Mutating a minibinder against molybdenum cofactor guanylyltransferase

The target is molybdenum cofactor guanylyltransferase from Alcanivoracaceae: MVDYTLIILAGGQGQRMGGADKGLVELDGKPLVAHLLDNLLPRPSRIVISANRNIDRYHAWGDEVVADLREGFCGPLAGLETALAASHGLCLCLPCDLLKPAAEMIEGLLASASSEHICVVHDTLRRQPLCLALYAEHWQGALGDYLDAGKRSAHGWLDQVPVHPVTISTPLQNLNDIEKRIYE

The starting binder is: QKLSVREQILEINREEFREFAENRLAARAARRAAGEGSAEEDEQVREDIEEYGYYLGDQPEQDKYFEKLQ

This is the structural model for those sequences.
Amino acid sequence: MVDYTLIILAGGQGQRMGGADKGLVELDGKPLVAHLLDNLLPRPSRIVISANRNIDRYHAWGDEVVADLREGFCGPLAGLETALAASHGLCLCLPCDLLKPAAEMIEGLLASASSEHICVVHDTLRRQPLCLALYAEHWQGALGDYLDAGKRSAHGWLDQVPVHPVTISTPLQNLNDIEKRIYE
Amino acid sequence: QKLSVREQILEINREEFREFAENRLAARAARRAAGEGSAEEDEQVREDIEEYGYYLGDQPEQDKYFEKLQ
């Protein structure tokens, strides 16, 4: 049995006035973030949500909800940096709109997890640079240095660190098919 | 008229992409005004915007921000 922290990247800007929030879009009366968590197996021992808005609402699902430490909207790696700072040990990182994470993906990330590399999902189409397994303490510094250098690309960061691909047999994100995947 | 879940996600992605791209370009403009910009930074800005637009799944909005780099 492997204990892990789930980091959910809920993104967005920290506006005082709320726009629609992707993790809170409802399908069948349930927010997308709730769909993700209801379908996630094995279950994490702890949930950290990276969000810059609707923090009170996300607290319904996250053991912690953390806003970016960096000022401005610096992209999803800034959210990952902040969440890693709030985490210990093995973390899985997933975007909030991944409604039915494949067991193949979660099992593959956990099986290949190591303090010596970051696991990154490769689906049938491409590398998915926000679907990761990593030990929080090992990579927070490297990520901080990358962002301090003014870089934002997740692929660019993964090109600079040791990575292990976790290959899955289905596309991970397909906005044209999102409703089909939910109903299956 | 109600938007489907997919359409809601795409609309949210467009707003998030716009904010990211505008902030990235403003930061570049501020560095150039301070005499600190470079061709390498401009290429990094373009790559960041392209990648973020890819995550958001809305390629047509990207083109108008790339014109600002040229």
């Amino acid at each position: 049995m492997v204990d892990y922290t789930l980091i959910i990247l809920a993104g967005g800007q920290g506006q005082r006035m709320g726009g629609a929030d992707k993790g809170l879009v409802e399908l069948d009366g349930k927010p997308l973030v709730a769909h993700l968590l209801d379908n996630l197996l094995p279950r994490p021992s702890r949930i950290v949500i990276s969000a810059n808005r609707n923090i009170d609402r996300y607290h319904a699902w996250g053991d912690e909800v953390v806003a970016d430490l960096r000022e401005g909207f610096c992209g999803p790696l800034a959210g990952l940096e902040t969440a890693l700072a709030a985490s210990h040990g093995l973390c899985l990182c997933l975007p909030c709109d991944l409604l039915k994470p494949a067991a193949e993906m979660i099992e593959g990330l956990l099986a290949s997890a190591s303090s010596e590399h970051i696991c990154v999902v490769h689906d049938t189409l491409r590398r998915q640079p926000l679907c990761l397994a990593l030990y929080a303490e090992h990579w927070q510094g490297a990520l901080g240095d990358y962002l301090d250098a003014g870089k934002r690309s997740a692929h660019g960061w993964l090109d600079q660190v040791p990575v292990h691909p976790v290959t899955i047999s289905t596309p991970l994100q397909n906005l044209n098919d999102i409703e089909k995947r939910i109903y299956e | 008229q109600k938007l489907s879940v997919r359409e809601q996600i795409l609309e949210i992605n467009r707003e998030e992409f716009r904010e990211f791209a505008e902030n990235r370009l403003a930061a570049r403009a501020a560095r150039r005004a301070a005499g600190e910009g470079s061709a390498e930074e401009d290429e990094q800005v373009r790559e960041d915007i392209e990648e973020y637009g890819y995550y958001l799944g809305d390629q047509p909005e990207q083109d108008k921000y790339f014109e600002k780099l040229q």

Every structure and every effect on binding described here is a computed prediction, not a measurement.

1. Does the V5A mutant bind the target less well than the starting design, our template? No, it is predicted to bind about as well. V5, in the binder's first helix, rests against target L27, and the smaller alanine still reaches that leucine. Binder E15 also picks up a contact with target R16. Valine's extra methyl groups seem dispensable, but with no advantage to removing them, the template keeps V5.

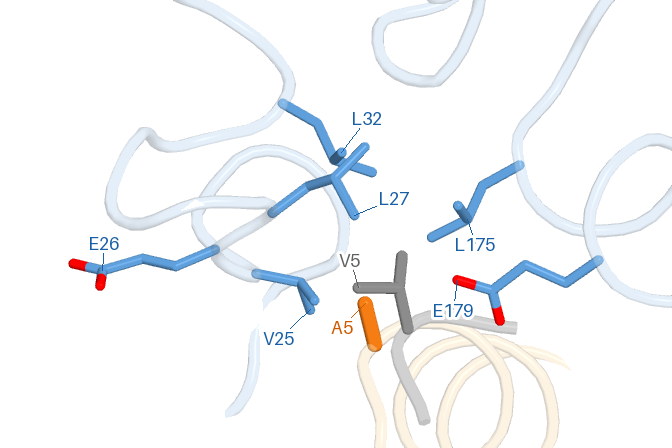
V5A, with the old side chain in gray, the new one in orange and target residues, including L27, L32 and L175, in blue. In every panel, a dashed line is a polar contact in that particular model; the description keeps to bonds found in a majority of the models.

2. Is binding gained or reduced with E19Q? Neither; predicted binding is essentially unchanged. E19, in the first helix, only grazes target Q13 and F73, whereas glutamine settles against F73. The binder shifts as well: its V5 meets target L175, while its I9 and Y55 leave target L32 and P129, respectively. These changes may cancel out, and E19 stays.

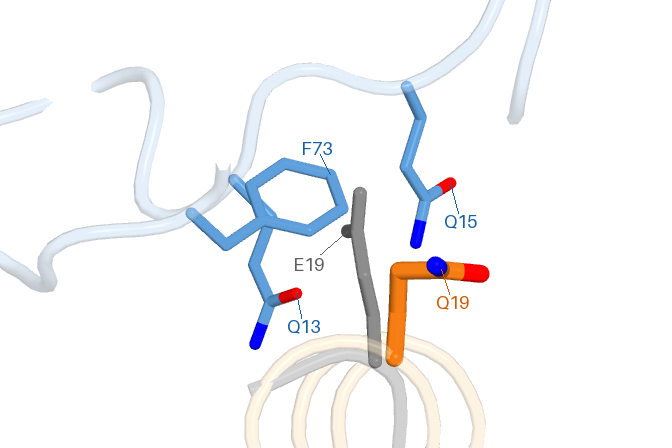
E19Q beside target Q13, Q15 and F73.

3. Relative to the template, is R24N a tighter or a looser binder? Far looser, by prediction. From the first helix, R24 hydrogen-bonds to the backbone of target G150 and lies against target R152, despite their shared positive charge. The mutant cannot be placed reliably on the target. Asparagine is probably too short to make arginine's contacts.

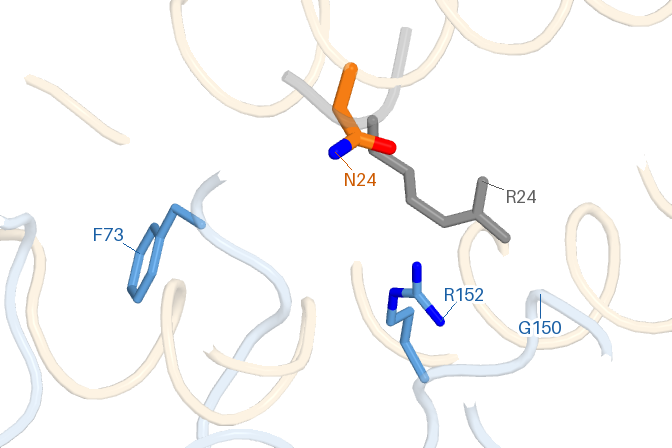
R24N laid onto the template's pose, with target F73, G150 and R152.

4. Does the E51I mutant lose affinity for the target? Yes, predicted affinity falls. E51, in the binder's second helix, hydrogen-bonds to target S153 and to the backbone of A154 and H155, at the start of a target helix. Such exposed backbone NH groups generally suit a carboxylate. Isoleucine's side chain accepts no hydrogen bonds, which may explain the loss, although its position on the target is uncertain.

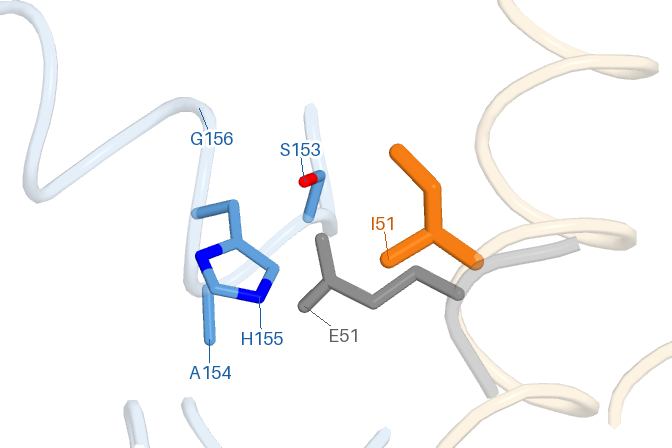
E51I with target S153, A154, H155 and G156.

5. Would E16Y count as an affinity-maturing mutation? No, computed affinity stays about flat. E16, in the first helix, hydrogen-bonds to the backbone of target G12; tyrosine instead lies against target G11, G12 and F73. Binder E19 and Y52 gain hydrogen bonds to the backbones of target Q13 and R152, respectively, while Y52 loses touch with F73. It looks like an even trade, and the template is unchanged.

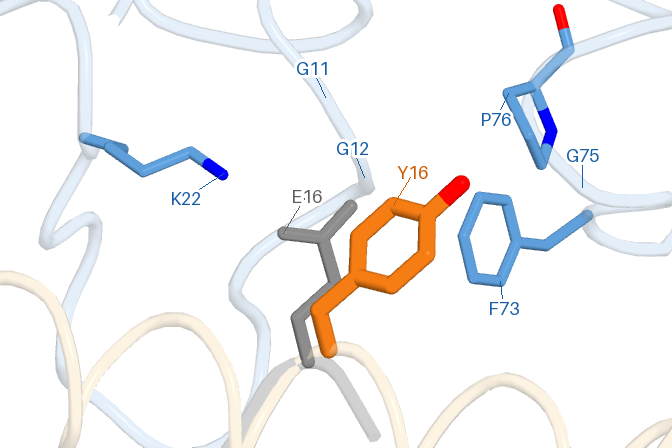
E16Y among target G11, G12, K22 and F73.

6. Does the D48K mutant bind less well than the template? Yes, it is predicted to bind much less well. D48, in the second helix, sits against target R152 and hydrogen-bonds to the backbone of target S153. With lysine, no dependable bound arrangement emerges. A likely reason is that it removes a hydrogen-bond acceptor and brings positive charge to a target loop already carrying K151 and R152.

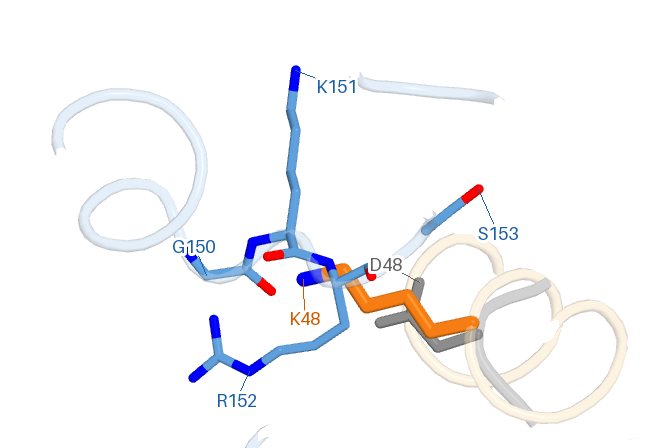
D48K superimposed on the template's pose, beside target K151, R152 and S153.

7. Is binding gained or reduced with E16K? Sharply reduced, the prediction says, and how this mutant sits on the target is unresolved. Losing glutamate's hydrogen bond to target G12 can hardly be the whole story, since tyrosine gives up both that bond and the negative charge at no apparent cost. More plausibly, lysine's positive charge is unwelcome near target K22 and R53.

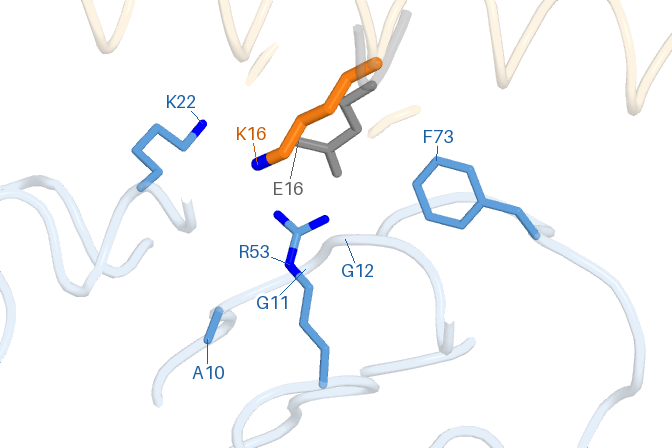
E16K laid onto the template's pose, with target G12, K22, R53 and F73.

8. Compared with the template, does R24D bind more tightly or more loosely? More loosely, as modelled. An acid near target R152 sounds attractive, but aspartate hardly reaches it, and the hydrogen bond to target G150 disappears. A new contact between binder E16 and target G11 does not make up the difference. The loss is milder than with asparagine, perhaps thanks to the charge, yet both mutants suggest that position 24 needs reach.

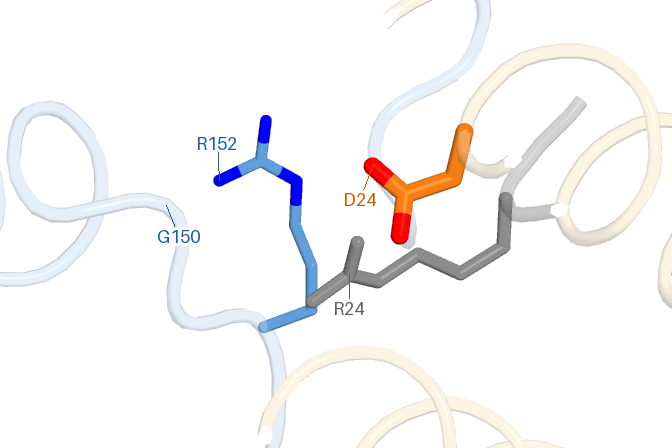
R24D next to target G150 and R152.

9. Does E51V cost the binder affinity? Yes, affinity is expected to drop. Like isoleucine, valine is branched and nonpolar, and it yields no trustworthy picture of the complex. Its side chain cannot reproduce glutamate's hydrogen bonds to target S153, A154 and H155, so hydrocarbon again appears to be a poor substitute here.

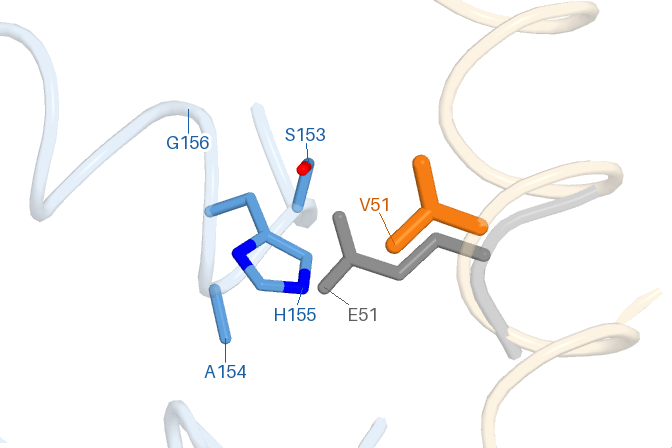
E51V alongside target S153 through G156.

10. Would F20N be considered an affinity-maturing change? No, it severely erodes predicted affinity. F20, in the first helix, presses its ring against target F73 and G75, where glycine's lack of a side chain lets a flat ring approach closely. The mutant has no well-defined placement. Small, polar asparagine presumably cannot cover this patch.

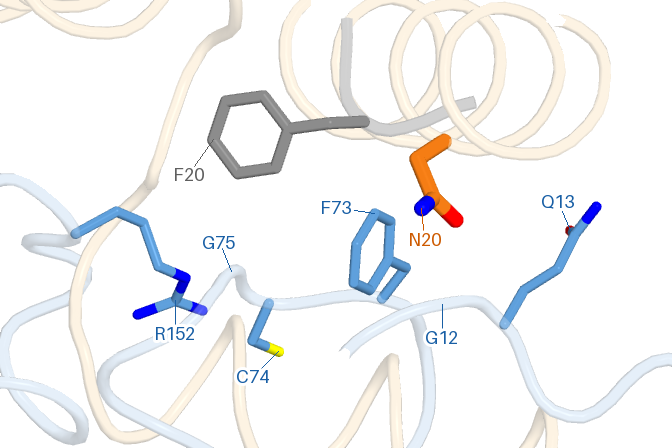
F20N superimposed on the template's pose, with target F73, C74, G75 and R152.

11. Does the Q8L mutant bind less well than the template? No, modelled binding is about equal. Glutamine and leucine both lean on target V25 from the first helix, suggesting that this contact needs no amide. Elsewhere, binder E11 meets target M17 and binder E19 hydrogen-bonds to the backbone of target Q13, with no evident net benefit. The starting design remains the template.

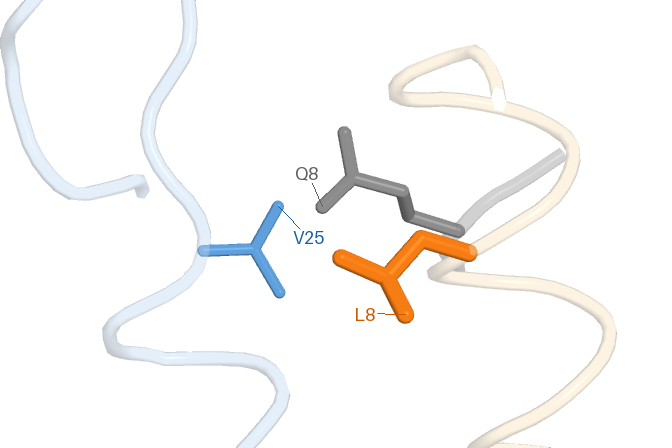
Q8L beside target V25.

12. Is binding gained or reduced with E51R? Reduced, according to the prediction. Arginine still touches target S153 and H155 and even forms a salt bridge with target D159. However, it gives up the hydrogen bonds to S153 and to the backbone of A154 and H155. The new charge pair is apparently worth less than an acceptor at the start of that helix.

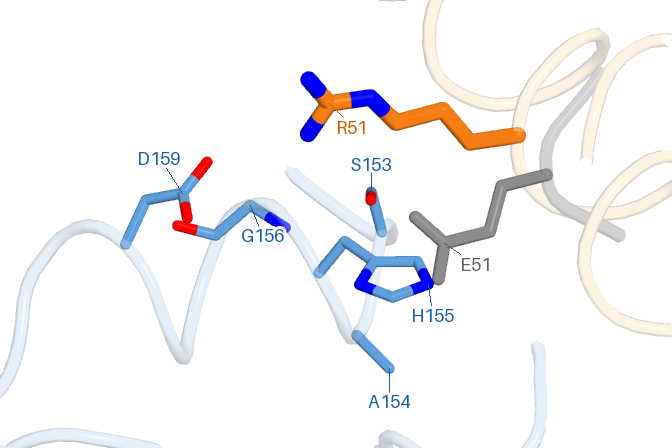
E51R with target S153, A154, H155 and D159.

13. Relative to the template, is E51D a tighter or a looser binder? Tighter, by prediction, and it becomes the new template. Aspartate keeps the hydrogen bonds to the backbone of target A154 and H155, and touches target S153, though without glutamate's hydrogen bond to it. Binder E19 also gains contact with target Q15. The contacts alone do not explain the improvement; perhaps the shorter, less flexible side chain holds its carboxylate in place at lower cost.

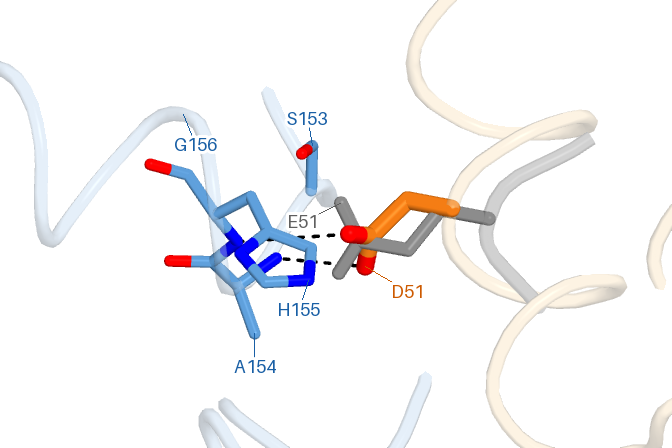
E51D beside target S153, A154, H155 and G156.

14. Does adding Y52F to this template lose affinity? No, predicted affinity rises, and E51D+Y52F becomes the template. Either ring, in the second helix, nestles against target F73 and P76, so the mutation removes only a hydroxyl, which this nonpolar patch may be better without. Meanwhile, binder E47 gains a hydrogen bond to target S153 and binder Y54 loses one to target R126, so the benefit need not be purely local.

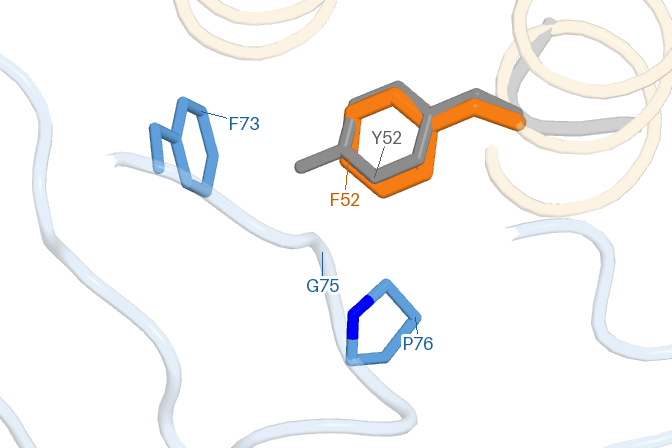
Y52F with target F73, G75 and P76.

15. Would D51E, with F52 now in place, mature affinity? No, computed affinity falls steeply, and D51 stays. In this template, aspartate hydrogen-bonds to target S153 as well as to the backbone of A154 and H155. Glutamate keeps those bonds but fits less closely against A154. Binder E47 loses its hold on target S153 and binder N23 leaves target F73, while binder E19 gains contact with target Q13. The extra methylene may nudge the surrounding interface out of register, and the benefit of F52 appears to depend on D51.

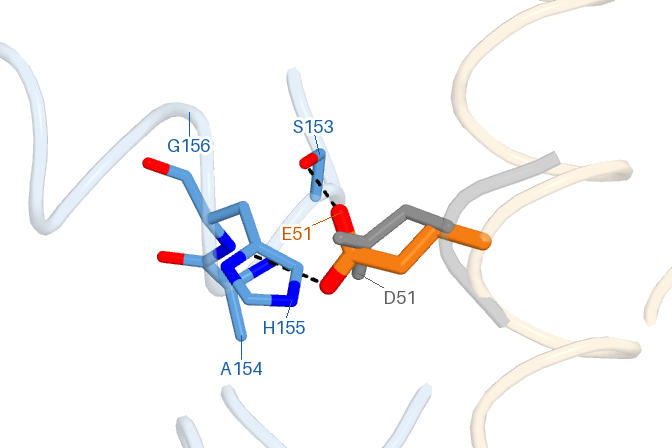
D51E alongside target S153 through G156.

The best design is E51D+Y52F, with a confidently modelled interface and far better predicted binding than the start: QKLSVREQILEINREEFREFAENRLAARAARRAAGEGSAEEDEQVREDIEDFGYYLGDQPEQDKYFEKLQ

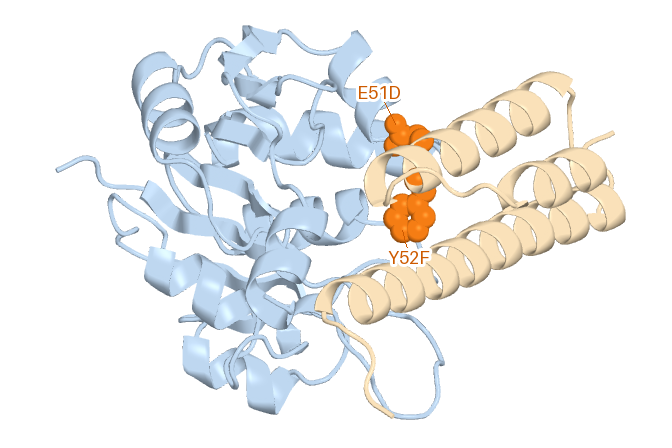
The whole final complex, with the target in pale blue, the binder in pale orange and the E51D+Y52F side chains as orange spheres.

What, then, does this target want from a binder? Along the target's G150 to H155 stretch, the predictions favor well-placed hydrogen bonds to the backbone: a short acid at binder position 51, another at 48, and the long reach of arginine at 24. Over target F73, G75 and P76, they favor nonpolar aromatic rings, namely binder F20 and, in company with D51, F52. Binder positions 5, 8 and 19 tolerate the replacements tried, and 16 accepts glutamate or tyrosine.

The predictions argue against lysine at binder positions 16 and 48, short side chains at 24, and a small polar residue at 20. At 51, they disfavor branched hydrocarbons and arginine, and even glutamate, just one carbon longer than the preferred aspartate.